The target is an Hpt domain-containing protein from Pacificibacter, or possibly one domain of it. Its site is largely helical, combining an acidic patch with polar and hydrophobic side chains, and the binder is a nanobody. All structures and binding effects here are computed rather than measured, and may be mistaken.

Target sequence: MINKKHSQTAIEQKLAQTLERTKQRFIVDLNHKIAEIETIQILIQNETERQNALARLAFITHRFSGIAATLGLQSIGDCAAEIEQQIASFIQTPTQLSILSGRIEKLLDLMEDAIVKAL

Starting nanobody: QVQLVESGGGSVQPGESLRLSCQASGRLSSFSSMAWYRQAPGKQRELVARIRRSGSLSYGDSAWGRFTISRDNTRNTVYLQMTSLNVEDTAVYYCNGRLATDDDDDDPNLYWGRGTQVTVSS

Computed backbone of the complex, before any changes:
């Protein structure tokens, strides 16, 4: 029979293992999303493709902003939230598009750094 | 079978300059990004500079204003020009590349050189 103190330690170890596996799966997802986001960055420069590409980017950044901080990746979550906010405010001018492109470059940089550090 | 080979490290005095080179065994256009990282004794590896396939540049805090990353696609080489070196820049400098793969596997496709030592001593 496991005493209460021993059971609590085992539960804590299992939770830590689950969180680490979740983080590793998220890191794999970052690897796949880099290529998609790079494609989006090209597509937003094309007026015909822009709205579909922004919708896809909003979906990705919404997911990142919802989970990244919990996994210890606060800077990715914060940057994603900034991008999501900008998309929600509509992008109509070349200056707004330039600001968005810079934020996308920052997000990509943070994603690559997270992948490097996880190894 | 990607290989990255650094060169150009050495010992210099404070205030001097060095240029590091990283030669890739394949075409540089195959990488989505190339970067220099460094690791000083007892410290975590840190980003120095990154150049993306798009041409976009990023610099780590310690490198800002003093170091410049560049590439020469015809020579398959990425450079780090370091100026105004100080003792805190003493570290092993590593070249890093991430392949722009069309593969959909789960591996991150990161490649590292062996590193080149930079020592700054007064």
């Amino acid at each position: 029979m496991i005493n209460k103190k021993h059971s609590q330690t085992a539960i804590e170890q299992k939770l830590a293992q689950t969180l680490e596996r979740t983080k590793q799966r998220f890191i794999v997802d970052l690897n796949h999303k880099i290529a998609e986001i790079e494609t989006i960055q090209i597509l937003i420069q094309n007026e015909t493709e822009r709205q579909n590409a922004l919708a896809r980017l909003a979906f990705i950044t919404h997911r990142f902003s919802g989970i990244a901080a919990t996994l210890g990746l606060q800077s990715i979550g914060d940057c994603a939230a900034e991008i999501e906010q900008q998309i929600a405010s509509f992008i109509q001018t070349p200056t707004q598009l330039s600001i968005l492109s810079g934020r996308i470059e920052k997000l990509l940089d943070l994603m690559e750094d997270a992948i490097v550090k996880a190894l | 079978q990607v290989q990255l080979v650094e060169s150009g490290g050495g010992s210099v005095q404070p205030g001097e300059s060095l240029r590091l080179s990283c030669q890739a065994s394949g075409r540089l256009s195959s990488f989505s990004s190339m970067a220099w990282y460094r690791q000083a004794p007892g410290k975590q590896r840190e980003l120095v500079a990154r150049i993306r396939r798009s041409g976009s540049l990023s610099y780590g805090d310690s490198a800002w204003g003093r170091f410049t990353i560049s590439r020469d696609n015809t020579r398959n080489t990425v450079y780090l020009q370091m100026t105004s070196l100080n003792v805190e820049d003493t570290a092993v400098y590593y070249c890093n590349g991430r392949l722009a793969t069309d593969d959909d596997d789960d591996d991150p496709n990161l490649y590292w050189g062996r590193g080149t030592q930079v020592t700054v001593s007064s």

Numbering is sequential along each chain, not by an antibody scheme. Replacements are always in the nanobody, and target residues are identified as such.

The first round tests S32A/R52N/D105Y. S32 in CDR1 grazes target E38, while the backbone of D105 in CDR3 hydrogen-bonds to target H32. R52 in CDR2 forms salt bridges with target E105, D109 and E112 and contacts target L108. In silico, the combination should sharply lower affinity. No reliable pose emerges, plausibly because a short, neutral asparagine cannot bridge three carboxylates, although no replacement is isolated.

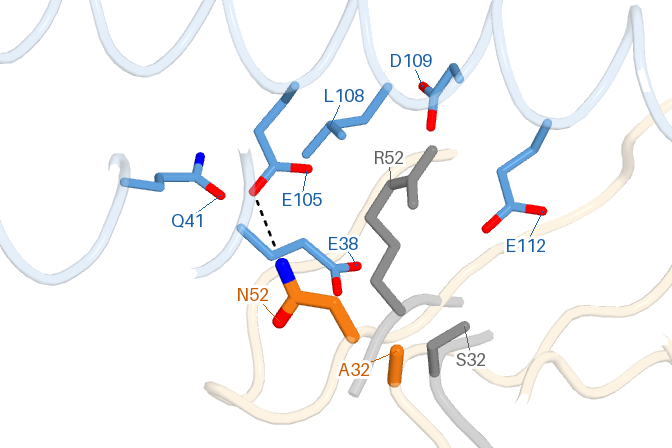
R52N and S32A near target E38, E105, D109 and E112, with old side chains gray, new ones orange and target residues blue. The close-ups each come from a single predicted structure, whose polar contacts are dashed; the discussion ignores those that don't recur across predictions.

T101G/D103H/D106L alters CDR3, where only D106 of the three holds a steady contact, against target V28. What it produces is much tighter predicted binding, and it becomes the best design so far. The new residues make only fleeting contacts, but S32 and D102 gain hydrogen bonds to target E38 and H32, respectively, while R52 loses its bridge to target D109. Shedding two negative charges near an acidic target may help, as may a more flexible loop.

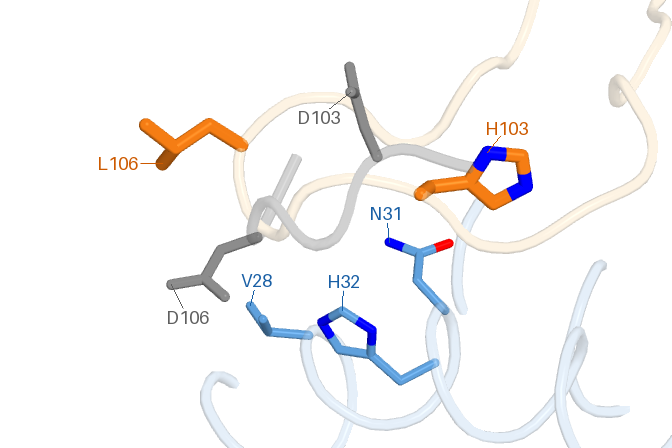
D106L and D103H with target V28, N31 and H32.

S58A removes a CDR2 hydroxyl that hydrogen-bonds to target D109. In the model, it makes the nanobody stickier toward the target, and it is carried forward. Alanine still rests against that aspartate, so the hydrogen bond seems dispensable, though the contacts do not explain the gain.

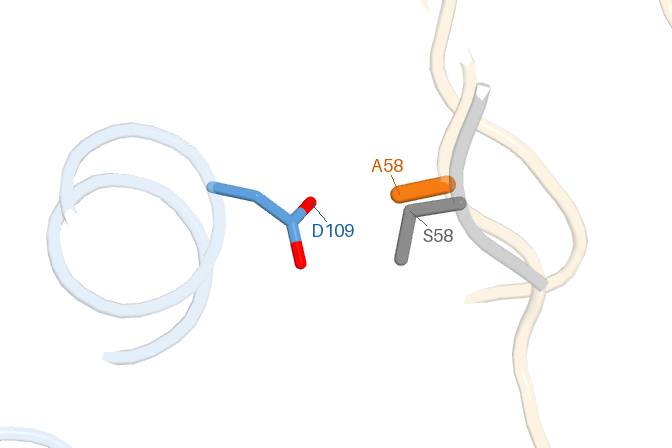
S58A beside target D109.

The next round tests R50N/R98M/P108R. R50 in CDR2 pairs with target D109 and E112, R98 in CDR3 hydrogen-bonds to target N31 and lies against target I34 and E112, and P108 touches target L119. Computationally, this set should lower affinity. The pose shifts, N50 and M98 only brush the surface, and R108 finds no steady partner. Losing two well-placed arginines is the likely cost.

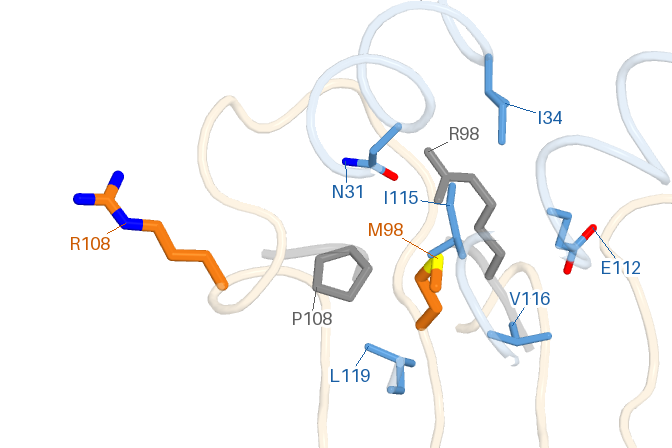
R98M and P108R with target N31, I34, E112 and L119.

S54Y/S56I/D102S replaces two CDR2 serines that contact target E105, and an aspartate that hydrogen-bonds to target H32 and touches target A35. The predicted result is far weaker binding, with no dependable pose. Two bulky side chains may crowd the glutamate, but this round cannot apportion blame.

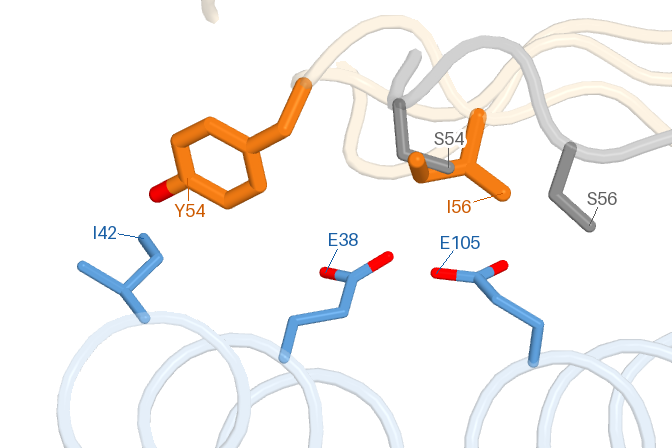
S56I and S54Y near target E38, I42 and E105.

P108G removes the CDR3 proline that rests on target L119. It renders the modelled nanobody stickier and joins the best design so far. Glycine makes no steady contact itself, but the backbones of H103 and D105 now hydrogen-bond to target N31, and L106 reaches target I27. Added backbone freedom probably lets the loop settle.

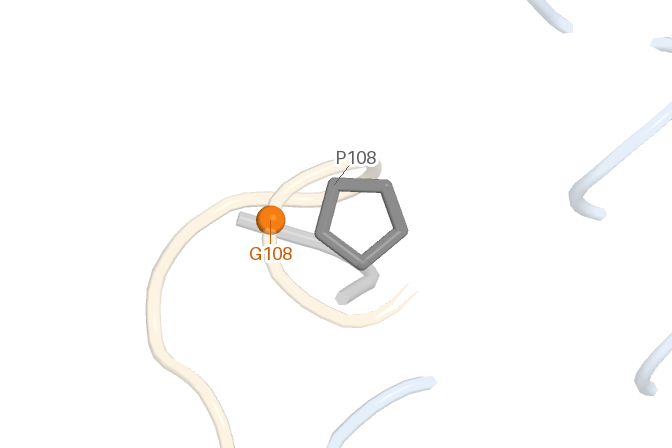
P108G, with the old binder laid onto the new pose and no target residue close enough to draw.

R52W replaces an arginine that now bridges target E38, E105 and E112 and leans on target L108. In silico, it should greatly reduce affinity. Tryptophan lies against target E105, L108 and D109 but offers no charge, and S33, Y37 and R50 also lose polar contacts. This isolated replacement suggests that bulk cannot substitute for arginine's salt bridges.

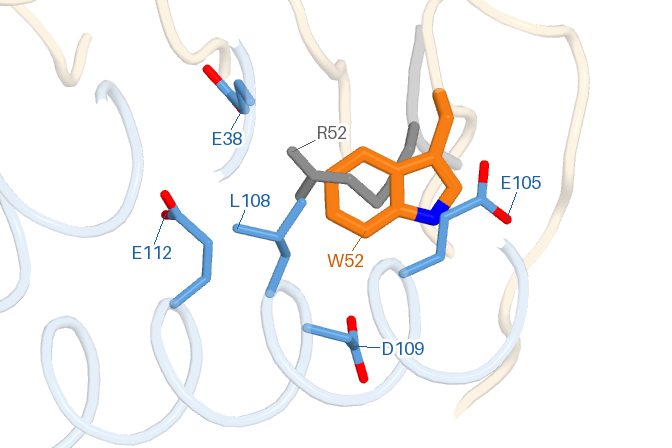
R52W among target E38, E105, L108, D109 and E112.

R50K/R52S/R98L replaces both CDR2 arginines facing the target's acidic patch and the CDR3 arginine at target N31. What the calculation yields is much weaker binding. No credible pose remains, suggesting that one lysine cannot cover for three guanidinium groups, each able to donate several hydrogen bonds.

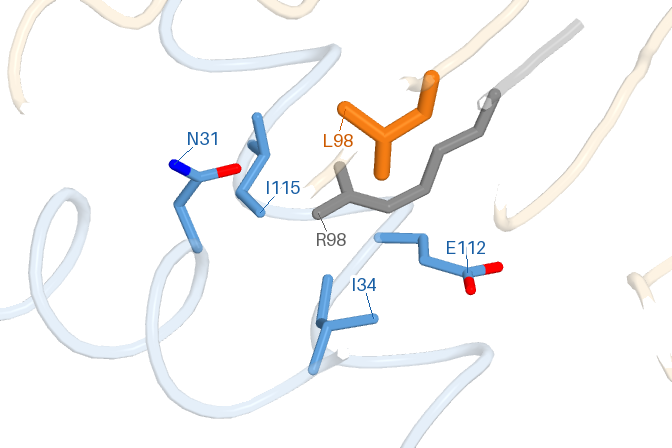
R98L with target N31, I34, E112 and I115.

In S33L/R50E/D105S, the old CDR1 serine hydrogen-bonds to target E112, the arginine pairs with target D109 and E112, and the aspartate's backbone binds target N31. The modelled nanobody becomes far less sticky. S105 preserves the backbone bond, but L33 cannot form the serine's hydrogen bond, and E50 puts negative charge beside target D109. Repulsion probably contributes to the loss.

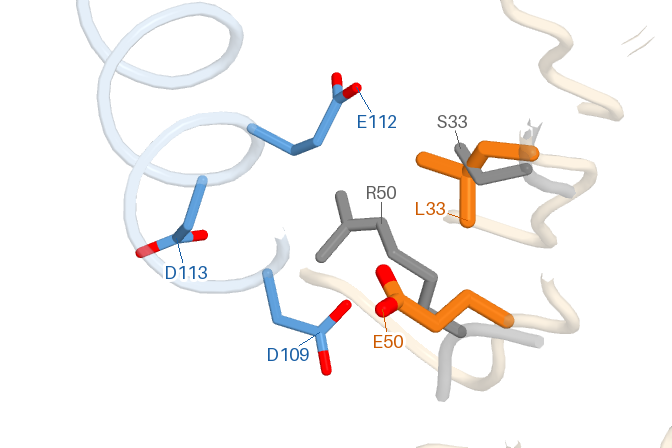
R50E and S33L facing target D109, E112 and D113.

R52K/R98I/D102K alters the residues that engage the target's three glutamates, its N31 and its H32, respectively. In silico, affinity should fall steeply. K52 bridges target E105 and D109 instead, I98 merely touches target E112, and K102 has no steady contact. Charge at position 52 apparently does not suffice when the other polar contacts are also lost.

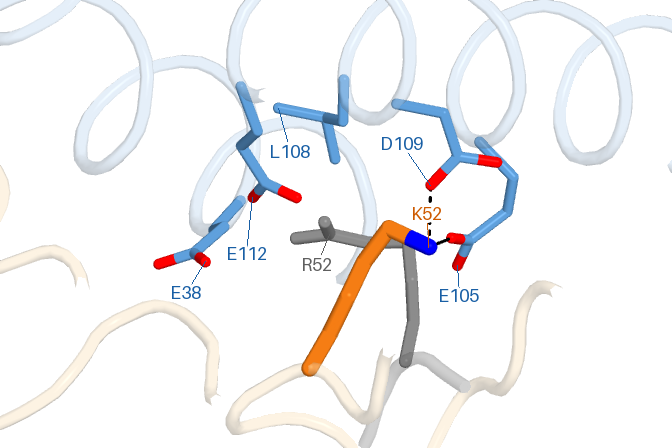
R52K with target E38, E105, D109 and E112.

S54L removes a hydrogen bond to target E105. What it produces is essentially unaltered predicted binding, and it is not retained. Leucine skims target Q41 and E105, while S56 takes over the hydrogen bond, which may compensate.

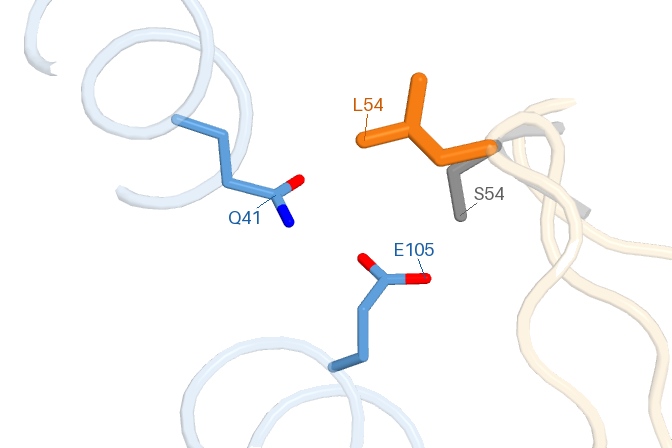
S54L near target Q41 and E105.

S54H/A58R/H103N changes that same serine, the alanine against target D109, and a histidine whose backbone binds target N31. In the model, it leaves the nanobody less sticky. R58 gains a salt bridge to target D109 and N103 keeps the backbone bond, but H54 makes little contact and R50 no longer packs against target E112. Another arginine may crowd its neighbours, though its effect is not isolated.

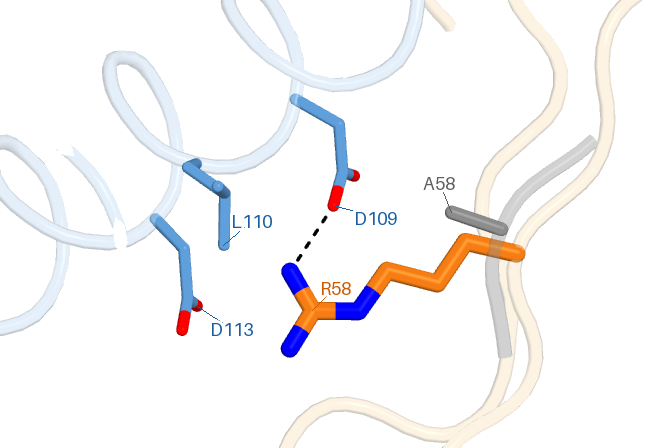
A58R with target D109, L110 and D113.

D102S, now alone, shortens the side chain touching target H32 and A35. Computationally, it should not appreciably alter affinity, and D102 stays. Serine still hydrogen-bonds to target H32, so charge appears unnecessary here. This points to the CDR2 replacements as the likelier difficulty in S54Y/S56I/D102S.

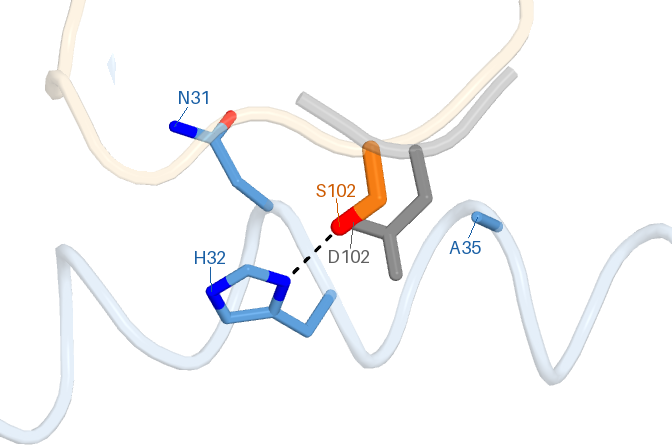
D102S with target N31, H32 and A35.

D107N neutralises a CDR3 aspartate lying against target L119. The expected result is about the same binding, and it is not adopted. The similarly shaped asparagine keeps that contact, while L106 gains one with target V28 and D105 loses its bond to target N31, changes that may offset each other.

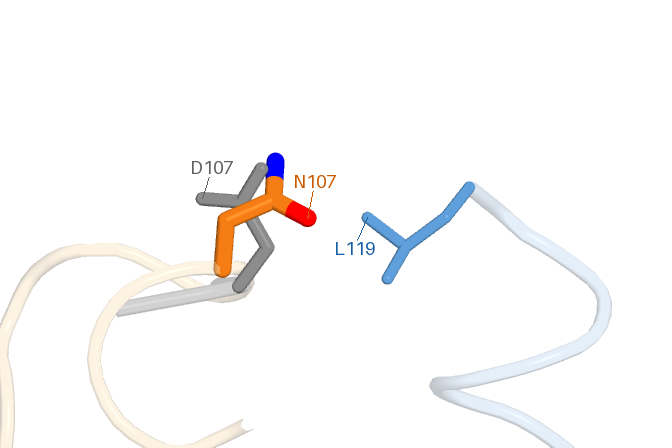
D107N beside target L119.

D104N neutralises another CDR3 aspartate, which only grazes target H32. It renders the modelled nanobody neither more nor less sticky, and is set aside. Asparagine is equally peripheral, so this charge seems to matter little.

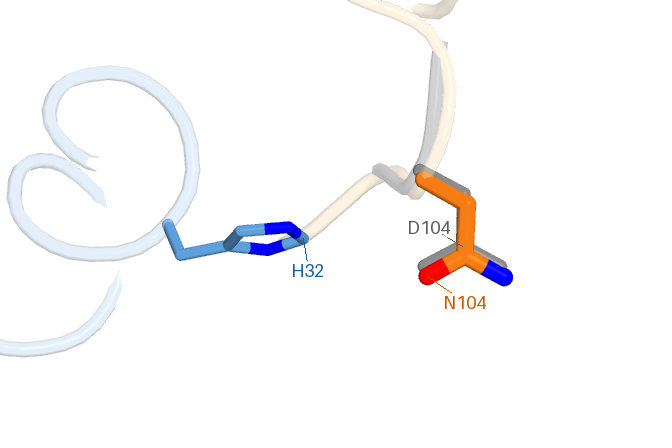
D104N near target H32.

D104E lengthens the same side chain near target H32 while keeping its charge. In silico, affinity should hardly change, and D104 remains. Glutamate also scarcely reaches the histidine, consistent with a tolerant position at the interface's edge.

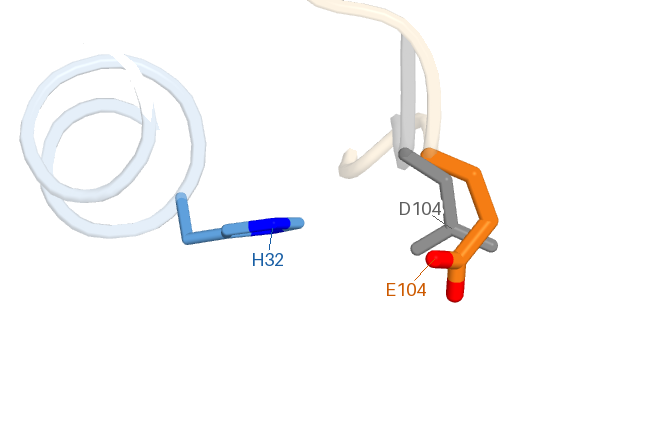
D104E near target H32.

In S32G/R50W/L106F, the old serine hydrogen-bonds to target E38, the arginine bridges target D109 and E112, and the leucine nestles against target I27, I115 and L119. What the model gives is far weaker binding, without a trustworthy pose. Lost polar contacts and the bulk of two aromatic side chains are both plausible causes.

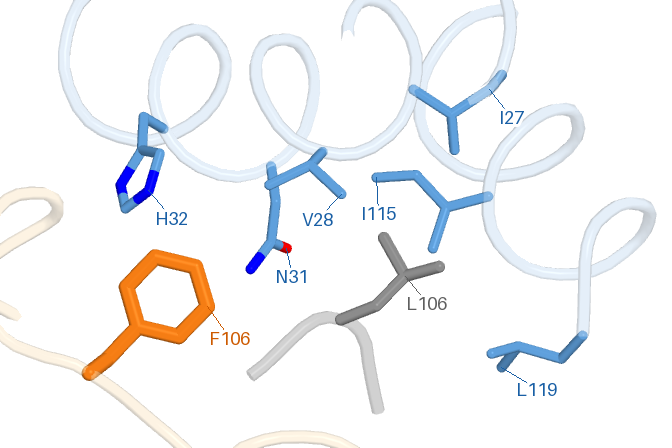
L106F, with the variant laid onto the earlier design's pose, near target I27, V28, I115 and L119.

The best design overall carries S58A/T101G/D103H/D106L/P108G. It has a confidently modelled interface and is predicted to bind much more tightly than the starting nanobody.

Final sequence: QVQLVESGGGSVQPGESLRLSCQASGRLSSFSSMAWYRQAPGKQRELVARIRRSGSLAYGDSAWGRFTISRDNTRNTVYLQMTSLNVEDTAVYYCNGRLAGDHDDLDGNLYWGRGTQVTVSS

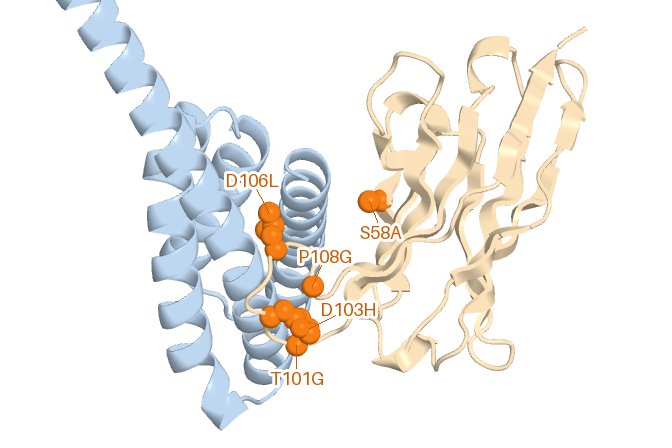
The final complex, with the target pale blue, the binder pale orange and side chains that differ from the start as orange spheres.

The predictions favor a binder that meets target E38, E105, D109 and E112 with arginines at positions 50 and 52, and target N31 with an arginine at 98. Every variant replacing one of these fares worse, although only position 52 is tested alone. Around them, serines at 32 and 33 hydrogen-bond to target E38 and E112, alanine is preferred at 58, and framework Y37 and W112 cover target V116, with Y37 also bonding to target D113.

In CDR3, the models favor glycine at 108 and, as a group, G101/H103/L106. The resulting loop offers its backbone to target N31 and a leucine to target I27, I115 and L119. Positions 54, 102, 104 and 107 tolerate the single replacements tried. The predictions argue against negative charge facing the acidic patch, aromatic bulk in place of its arginine partners, and assuming that an extra salt bridge brings tighter binding.